The binder covered a largely helical surface of a bacterial ribbon-helix-helix protein of the CopG family. On this surface, an arginine and an asparagine lay between two hydrophobic patches, one of them bordered by a tyrosine from farther along the chain. All structures and effects described here were predicted by a model, not measured, and real binding may differ.

Target sequence: MEEPTISQRLGRGRIRSSRSRSLGTKITLNEEREIVIAAEREGKSASEWARDVLLREARSTRADALFTEIVATRMLLNLVLKPLATGTVMKPEEFTGVLSTVRTTKRQAATDVMEQYATAEQKER

Starting design, a 66-residue minibinder: MSPVDRELLEIFRGIFEYYKLAVETGKASEEVKDMIKETLEVLARILRESGEPEALEAIRAFEEFN

This is the structural model for those sequences.
């Protein structure tokens, strides 16, 4: 195992340290099967996939890209369909404004919705 | 219920409220009502695959209204 100093790494580009720690948890056979299948879809070992997922979760919000687009769709539909249902036609510039608002706020909105759902589920923690 | 399934169900419920409003007020064109109805039908197919009791109940309410 190679343990170069931070100084040596900085002199050669990005910082890199060797992987020397492990984390463990007990999982069921079915859980292991699900993890292996997911890793294989990405061309990764189960261990590498797990590390990537754990780091992503530790470094990021709970909302992912798919969930974010679903939340954005809900926002758009609420802003557009209520006027349509009551016979009002939105002007093009109003619709463009709606699209811009959804596009710029969807990630924060998705984070808020996920926290709302997580709080409802995690009252025992 | 997963957060994705829950969000899809909330979308379905919201669109269904607007569909009911469009039908009951009579102020939306037939084209708009058909578009909203078709959207609900697509969401119902997706949600039915989840098997969640709340989703099945919401779908049933839509089908009975229609």
């Amino acid at each position: 195992m190679e343990e170069p100093t931070i100084s040596q790494r900085l002199g050669r580009g990005r910082i890199r340290s060797s992987r020397s720690r492990s984390l463990g948890t007990k999982i069921t056979l079915n859980e292991e099967r699900e993890i292996v299948i997911a890793a294989e879809r990405e061309g990764k070992s189960a261990s590498e996939w797990a590390r990537d997922v754990l780091l992503r979760e530790a470094r990021s919000t709970r909302a992912d890209a798919l969930f974010t687009e679903i939340v954005a769709t809900r926002m758009l539909l609420n802003l557009v369909l209520k006027p349509l249902a009551t016979g009002t036609v939105m002007k093009p510039e109003e619709f463009t404004g709606v699209l811009s608002t959804v596009r710029t706020t969807k990630r924060q909105a998705a984070t808020d919705v996920m926290e709302q759902y997580a709080t409802a589920e995690q009252k025992e923690r | 219920m997963s957060p994705v399934d829950r969000e899809l169900l909330e979308i379905f419920r919201g669109i269904f409220e607007y569909y009911k409003l469009a039908v009951e007020t009579g102020k939306a064109s037939e084209e708009v009502k058909d578009m909203i109805k078709e959207t609900l039908e697509v969401l119902a197919r997706i949600l039915r695959e989840s098997g969640e009791p709340e989703a099945l109940e919401a779908i049933r309410a839509f089908e009975e209204f229609n």

The binder's first helix ran from target F67, I70 and Y117, past R74 and N78, to L81 and A85. The following loop and second helix of the binder met target L84, A85 and T86. Each round altered the working design, meaning the best variant up to that point.

## Round 1: E7->D and E10->K

Together, E7->D and E10->K in the first helix were predicted to diminish binding and were not kept. Binder E7 had touched target F67, I70 and V71, formed a salt bridge with R74 and hydrogen-bonded to Y117, while binder E10 lay against R74. The variant could not be placed reliably on the target. Shortening one acid and reversing the other's charge probably suited the arginine poorly, although the effects were not separated.

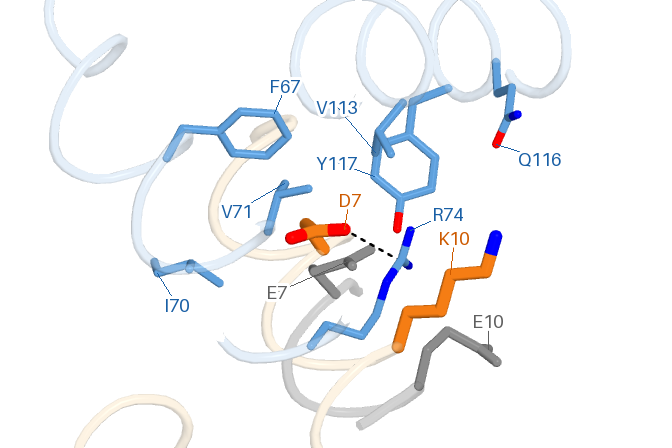
E7->D and E10->K near target F67, R74 and Y117, with old side chains in gray, new ones in orange and target residues in blue. The close-ups each come from a single predicted structure, whose polar contacts are dashed; the text goes by what most predictions agree on, which may be fewer bonds.

## Round 2: R6->V

With R6->V, predicted binding was weaker, so the arginine stayed. It had rested against target Y117, whereas the valine variant gave no dependable model of the complex. A β-branched residue may have been unfavorable in the first helix.

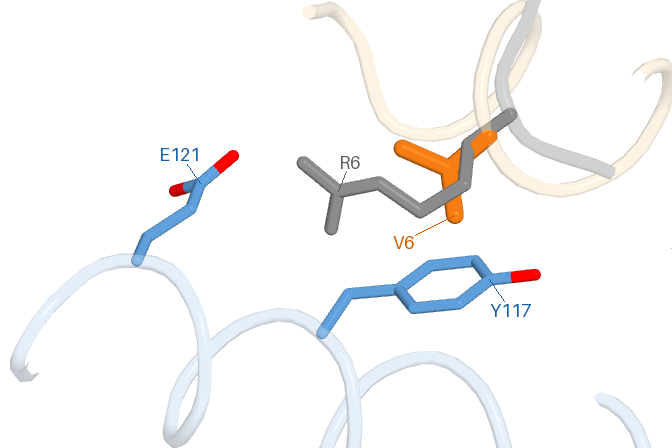
R6->V beside target Y117 and E121.

## Round 3: T39->I

The second-helix substitution T39->I was predicted to boost binding greatly and entered the working design. Threonine had made no consistent target contact, and isoleucine only grazed target L81. So slight a contact hardly explained the gain, but the more hydrophobic side chain may also have improved packing between the binder's helices.

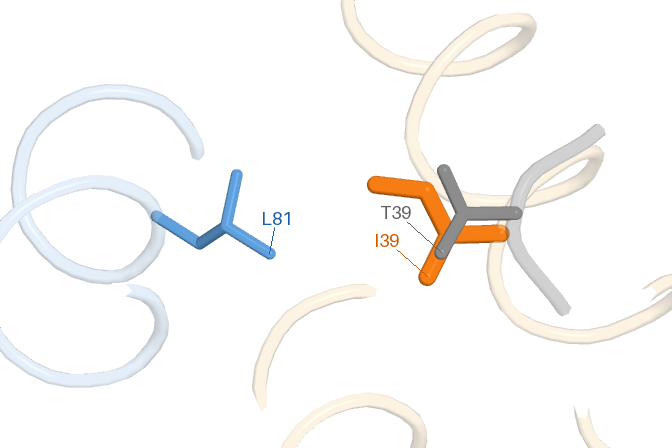
T39->I near target L81.

## Round 4: A28->T

In the binder's loop, A28->T was predicted to be deleterious and was discarded. Both residues lay against target A85, so the contacts offered no explanation. The larger, branched threonine may have fitted the loop less comfortably.

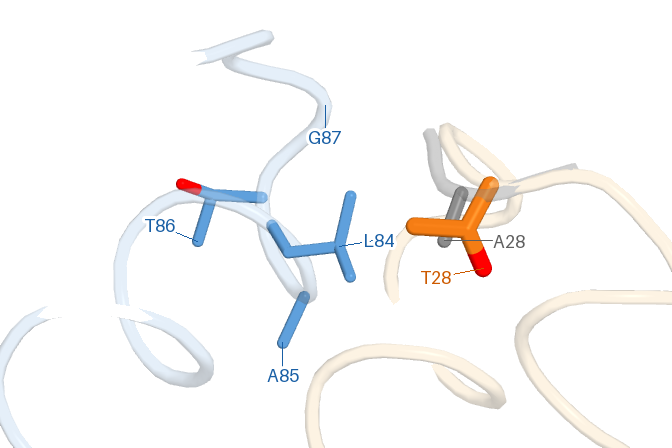
A28->T alongside target L84, A85, T86 and G87.

## Round 5: E7->A

The E7->A variant was expected to be a weaker binder and was set aside. Alanine hydrogen-bonded to target Y117 through the backbone, but the salt bridge to R74 and the contacts with F67, I70 and V71 disappeared. Binder E10 also lost touch with target R74, suggesting that the glutamate had helped organize this region.

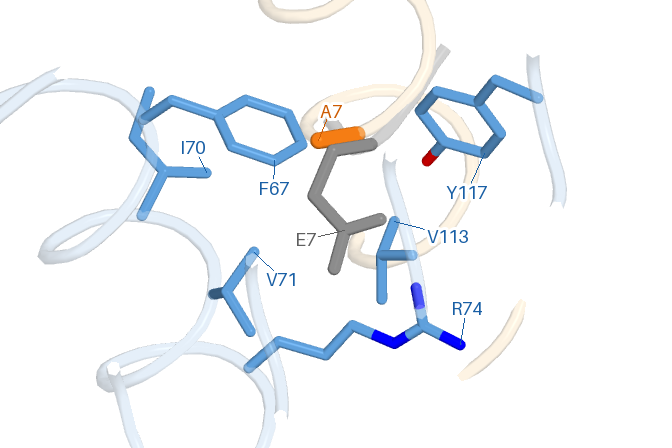
E7->A among target F67, I70, V71, R74 and Y117.

## Round 6: R6->L

R6->L was predicted to be neutral, leaving the working design unchanged. Leucine met target Y117 as arginine had, implying that this contact needed no positive charge.

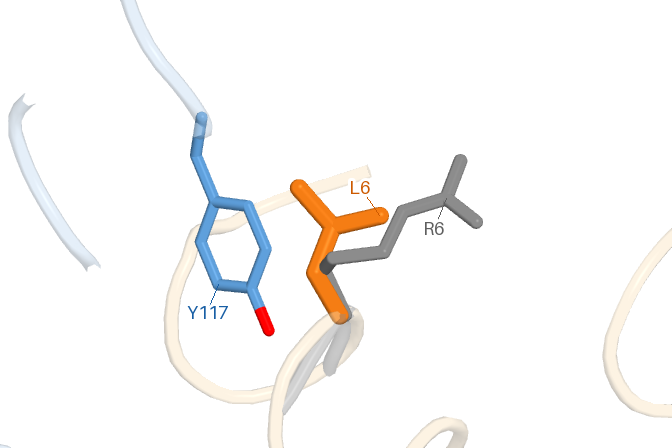
R6->L next to target Y117.

## Round 7: I11->M and A22->S

Predicted binding was stronger with I11->M and A22->S, and both first-helix substitutions were carried forward. Isoleucine had contacted only target R74, while the longer, flexible methionine also reached T73 and L77. Serine kept alanine's contact with target A85. Methionine's broader reach was the likelier cause, though neither substitution was tried alone.

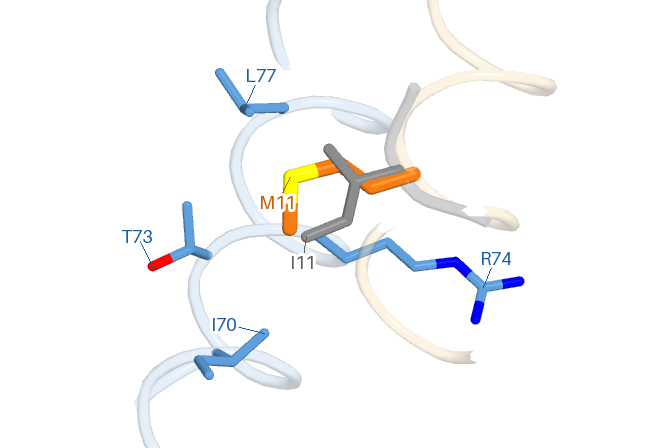
I11->M with target I70, T73, R74 and L77.

## Round 8: M11->L

M11->L was predicted to diminish binding sharply, and methionine was retained. Leucine still touched target R74 but missed T73 and L77, and binder I15 lost its own contact with L77. As both leucine and isoleucine fell short of these residues, the site appeared to favor a long, unbranched side chain over hydrophobicity alone.

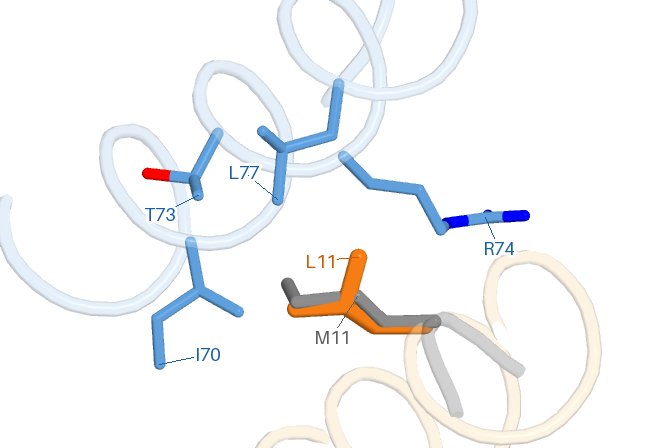
M11->L with target I70, T73, R74 and L77.

## Round 9: L8->Y

After L8->Y, predicted binding was essentially unchanged, and the substitution was not adopted. Leucine in the first helix had only brushed target I70, and tyrosine lay more fully against it. That added contact apparently offered little net benefit.

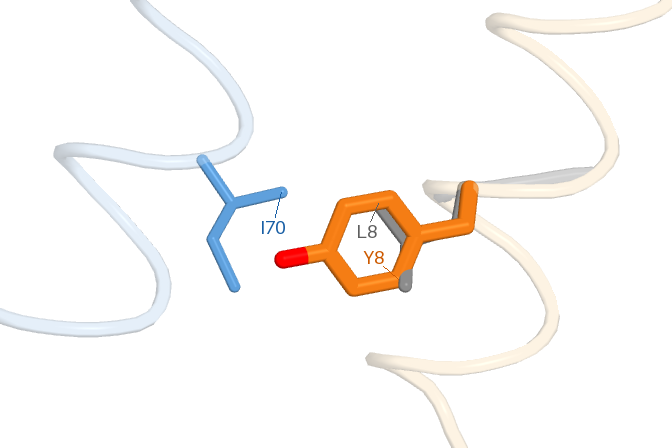
L8->Y beside target I70.

## Round 10: V4->I and E52->D

The pair V4->I and E52->D was predicted to be neutral and was dropped. Near the start of the first helix, isoleucine extended valine's contact with target I70 to L66 and F67. Binder loop position 52 made no lasting target contact with either acid. Wider coverage of this hydrophobic patch brought no evident gain, unless the two substitutions offset each other.

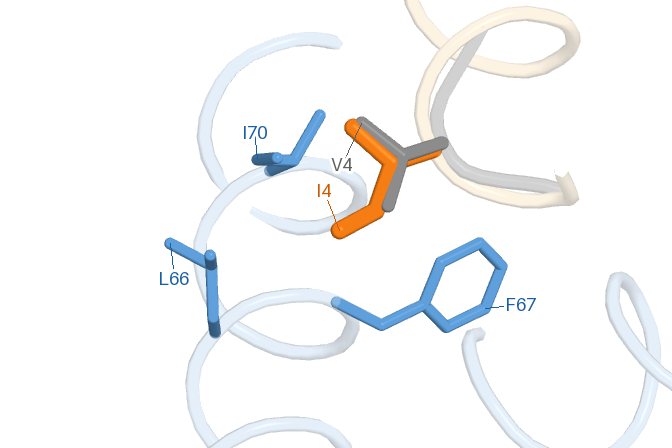
V4->I near target L66, F67 and I70.

## Round 11: G14->D

G14->D, midway along the first helix, was predicted to be beneficial and joined the working design. Where glycine had made no stable contact, aspartate formed a salt bridge with target R74 and a hydrogen bond with N78. Binder E7 no longer lay closely against R74 but kept its salt bridge. The new carboxylate plausibly complemented the polar center of the site.

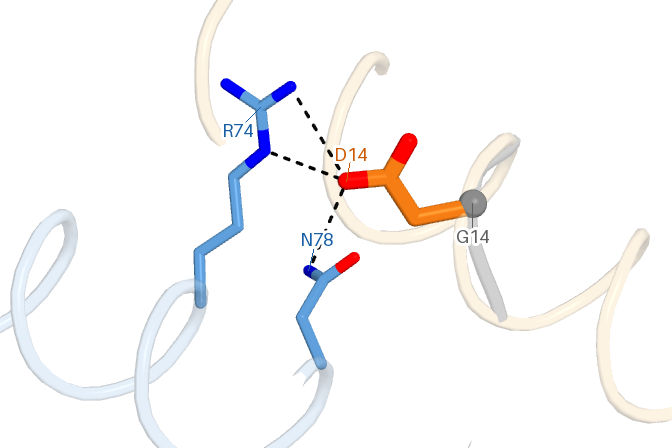
G14->D with target R74 and N78.

## Round 12: R6->F

The R6->F variant was expected to be neither a stronger nor a weaker binder and was not kept. Phenylalanine touched target V113 and Q116 as well as Y117. Binder P3 and the backbone of M1 also engaged Y117, and binder E7 settled back against target R74 but lost its hydrogen bond to Y117. These gains and the loss may have balanced.

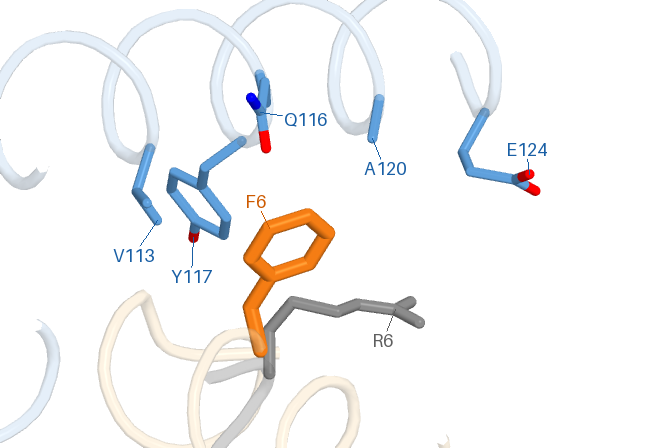
R6->F among target V113, Q116 and Y117.

## Round 13: E7->A and E10->D

Combining E7->A with E10->D was predicted to be neutral, so both glutamates remained. Alanine kept only the contact with target F67, while binder D10 took up the salt bridge to R74 and the hydrogen bond to Y117. This handover could explain why E7->A was tolerated here but not in round 5, although binder D14, now also paired with R74, may have contributed.

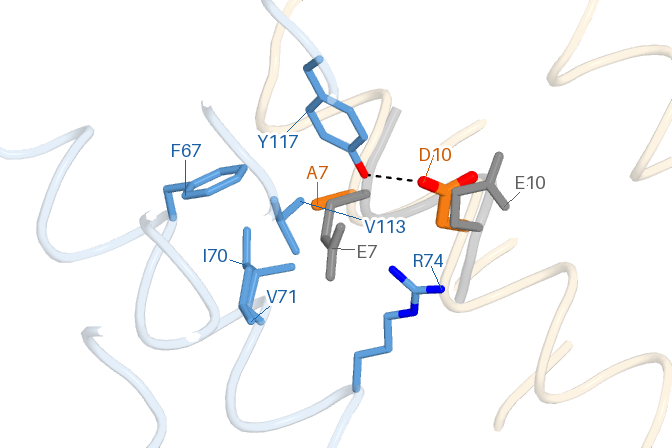
E7->A and E10->D near target F67, R74 and Y117.

## Round 14: P3->W

P3->W, at the start of the first helix, left predicted binding about the same and was not adopted. Proline had contacted target F67 and M114. Tryptophan kept M114, gave up F67, reached Y117 and A118, and hydrogen-bonded to E121. The large ring seemed to trade one useful surface for another.

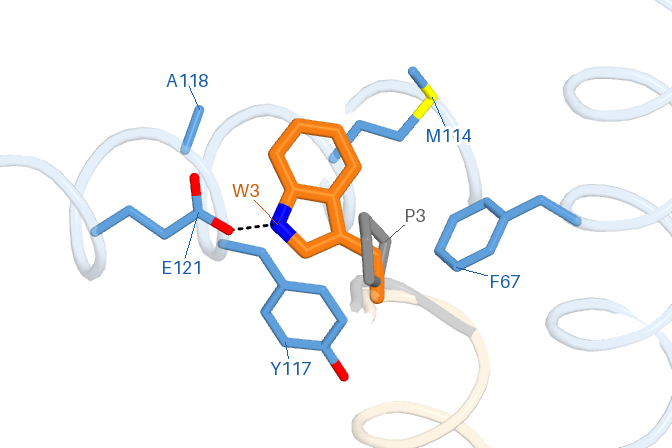
P3->W with target F67, M114, Y117, A118 and E121.

## Round 15: L21->R

Predicted binding was much weaker with L21->R, which was rejected. Leucine, late in the first helix, had made only glancing contact with target A85. Arginine brought a positive charge close to target K82, and repulsion was the likely penalty. Renewed close contact between binder E7 and target R74 did not compensate.

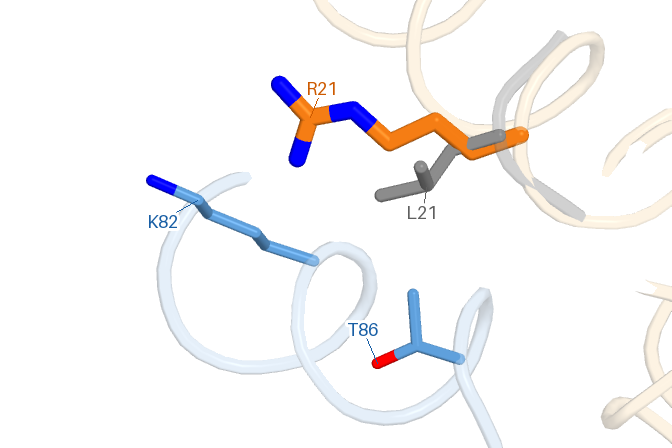
L21->R near target K82 and T86.

## Round 16: S22->V and M35->L

S22->V and M35->L were jointly predicted to be neutral, and neither was retained. Valine met target A85 just as serine had. In the second helix, leucine lost methionine's faint contacts with target L81 and L84, which seemed to matter little.

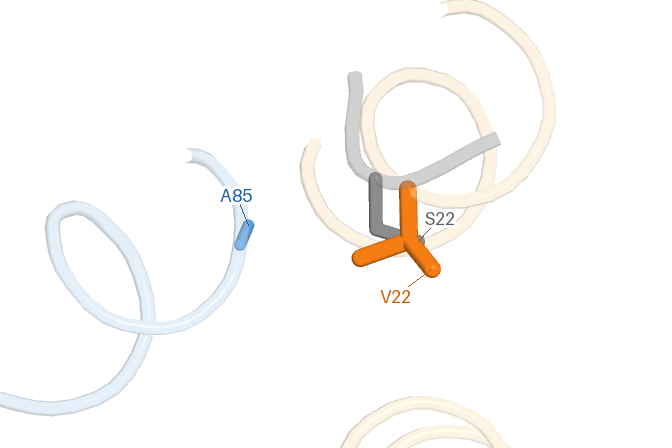
S22->V beside target A85.

## Round 17: Y18->R

The Y18->R variant was expected to be a far weaker binder, so tyrosine stayed in the first helix. It had lain against target N78, L81 and K82 and hydrogen-bonded to N78. Arginine still touched L81 and K82 but lost N78 altogether. That loss, perhaps compounded by placing a cation beside the lysine, probably accounted for the decline.

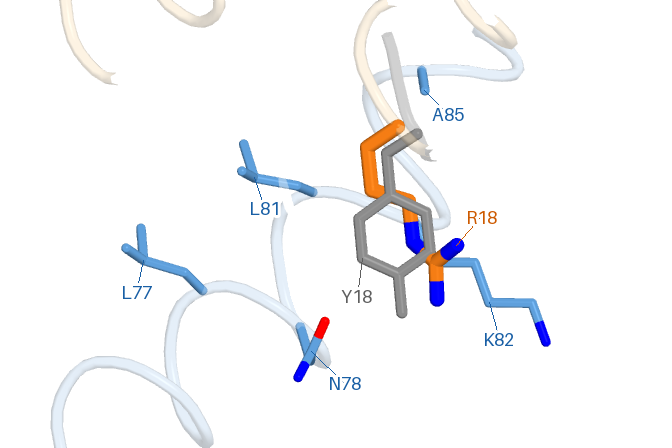
Y18->R among target N78, L81 and K82.

## Round 18: P3->I and E7->R

Made together, P3->I and E7->R were predicted to be strongly deleterious and were discarded. Binder P3 had contacted target F67 and M114, and binder E7 had linked target R74 and Y117. No reliable arrangement emerged for the variant. Charge reversal next to R74 was a plausible cause, but a contribution from isoleucine could not be excluded.

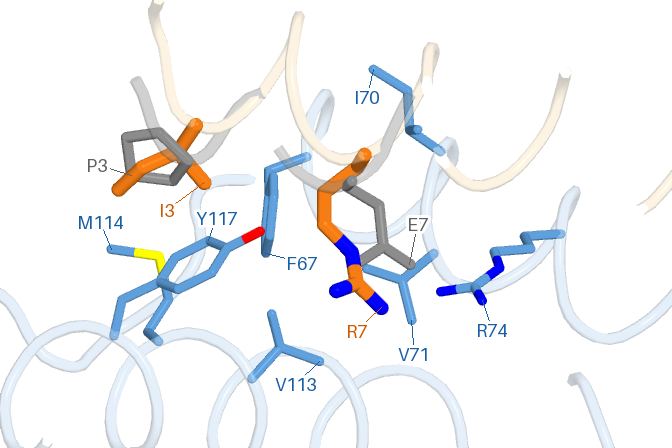
P3->I and E7->R near target F67, R74, M114 and Y117.

## Round 19: R6->Q

Predicted binding held steady with R6->Q, and the working design was left as it was. Glutamine preserved the contact with target Y117, as leucine and phenylalanine had. Of the residues tried here, only the short, β-branched valine was unfavorable, albeit in an earlier design.

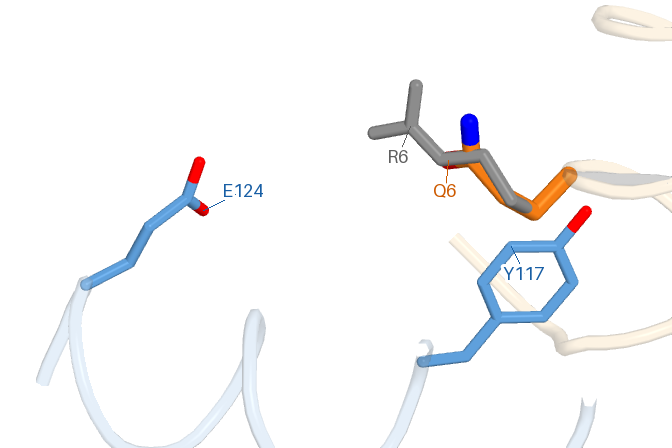
R6->Q beside target Y117 and E124.

## Final design and target preferences

The best design overall came from round 11 and carried I11->M, G14->D, A22->S and T39->I. It was expected to be a much stronger binder than the starting design, and its interface was modelled with confidence.

Final sequence: MSPVDRELLEMFRDIFEYYKLSVETGKASEEVKDMIKEILEVLARILRESGEPEALEAIRAFEEFN

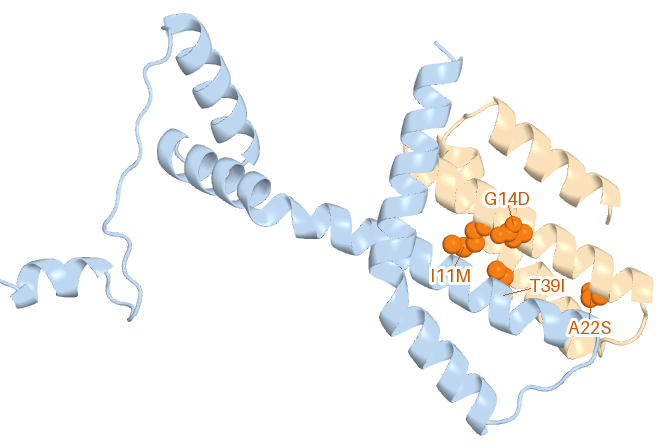
The final complex, with the target in pale blue, the binder in pale orange and side chains that differ from the start as orange spheres.

The predictions favored a first helix that presented acids to target R74 and nonpolar surface to the patches on either side. Binder E7 and D14 supplied the charge and hydrogen-bonded to target Y117 and N78, respectively, and D10 appeared able to stand in for E7 when D14 was present. Binder position 11 favored a long, unbranched methionine reaching target T73 and L77, and position 18 a tyrosine spanning target N78, L81 and K82. In the second helix, isoleucine was much preferred to threonine at position 39, despite little direct contact.

Binder position 6 accepted varied side chains against target Y117, and extra bulk at positions 3, 4 and 8 brought no clear benefit. The predictions argued against positive charge near target R74 or K82, and against removing binder E7 without a substitute acid. They also disfavored leucine at binder position 11, valine at position 6 and threonine at loop position 28.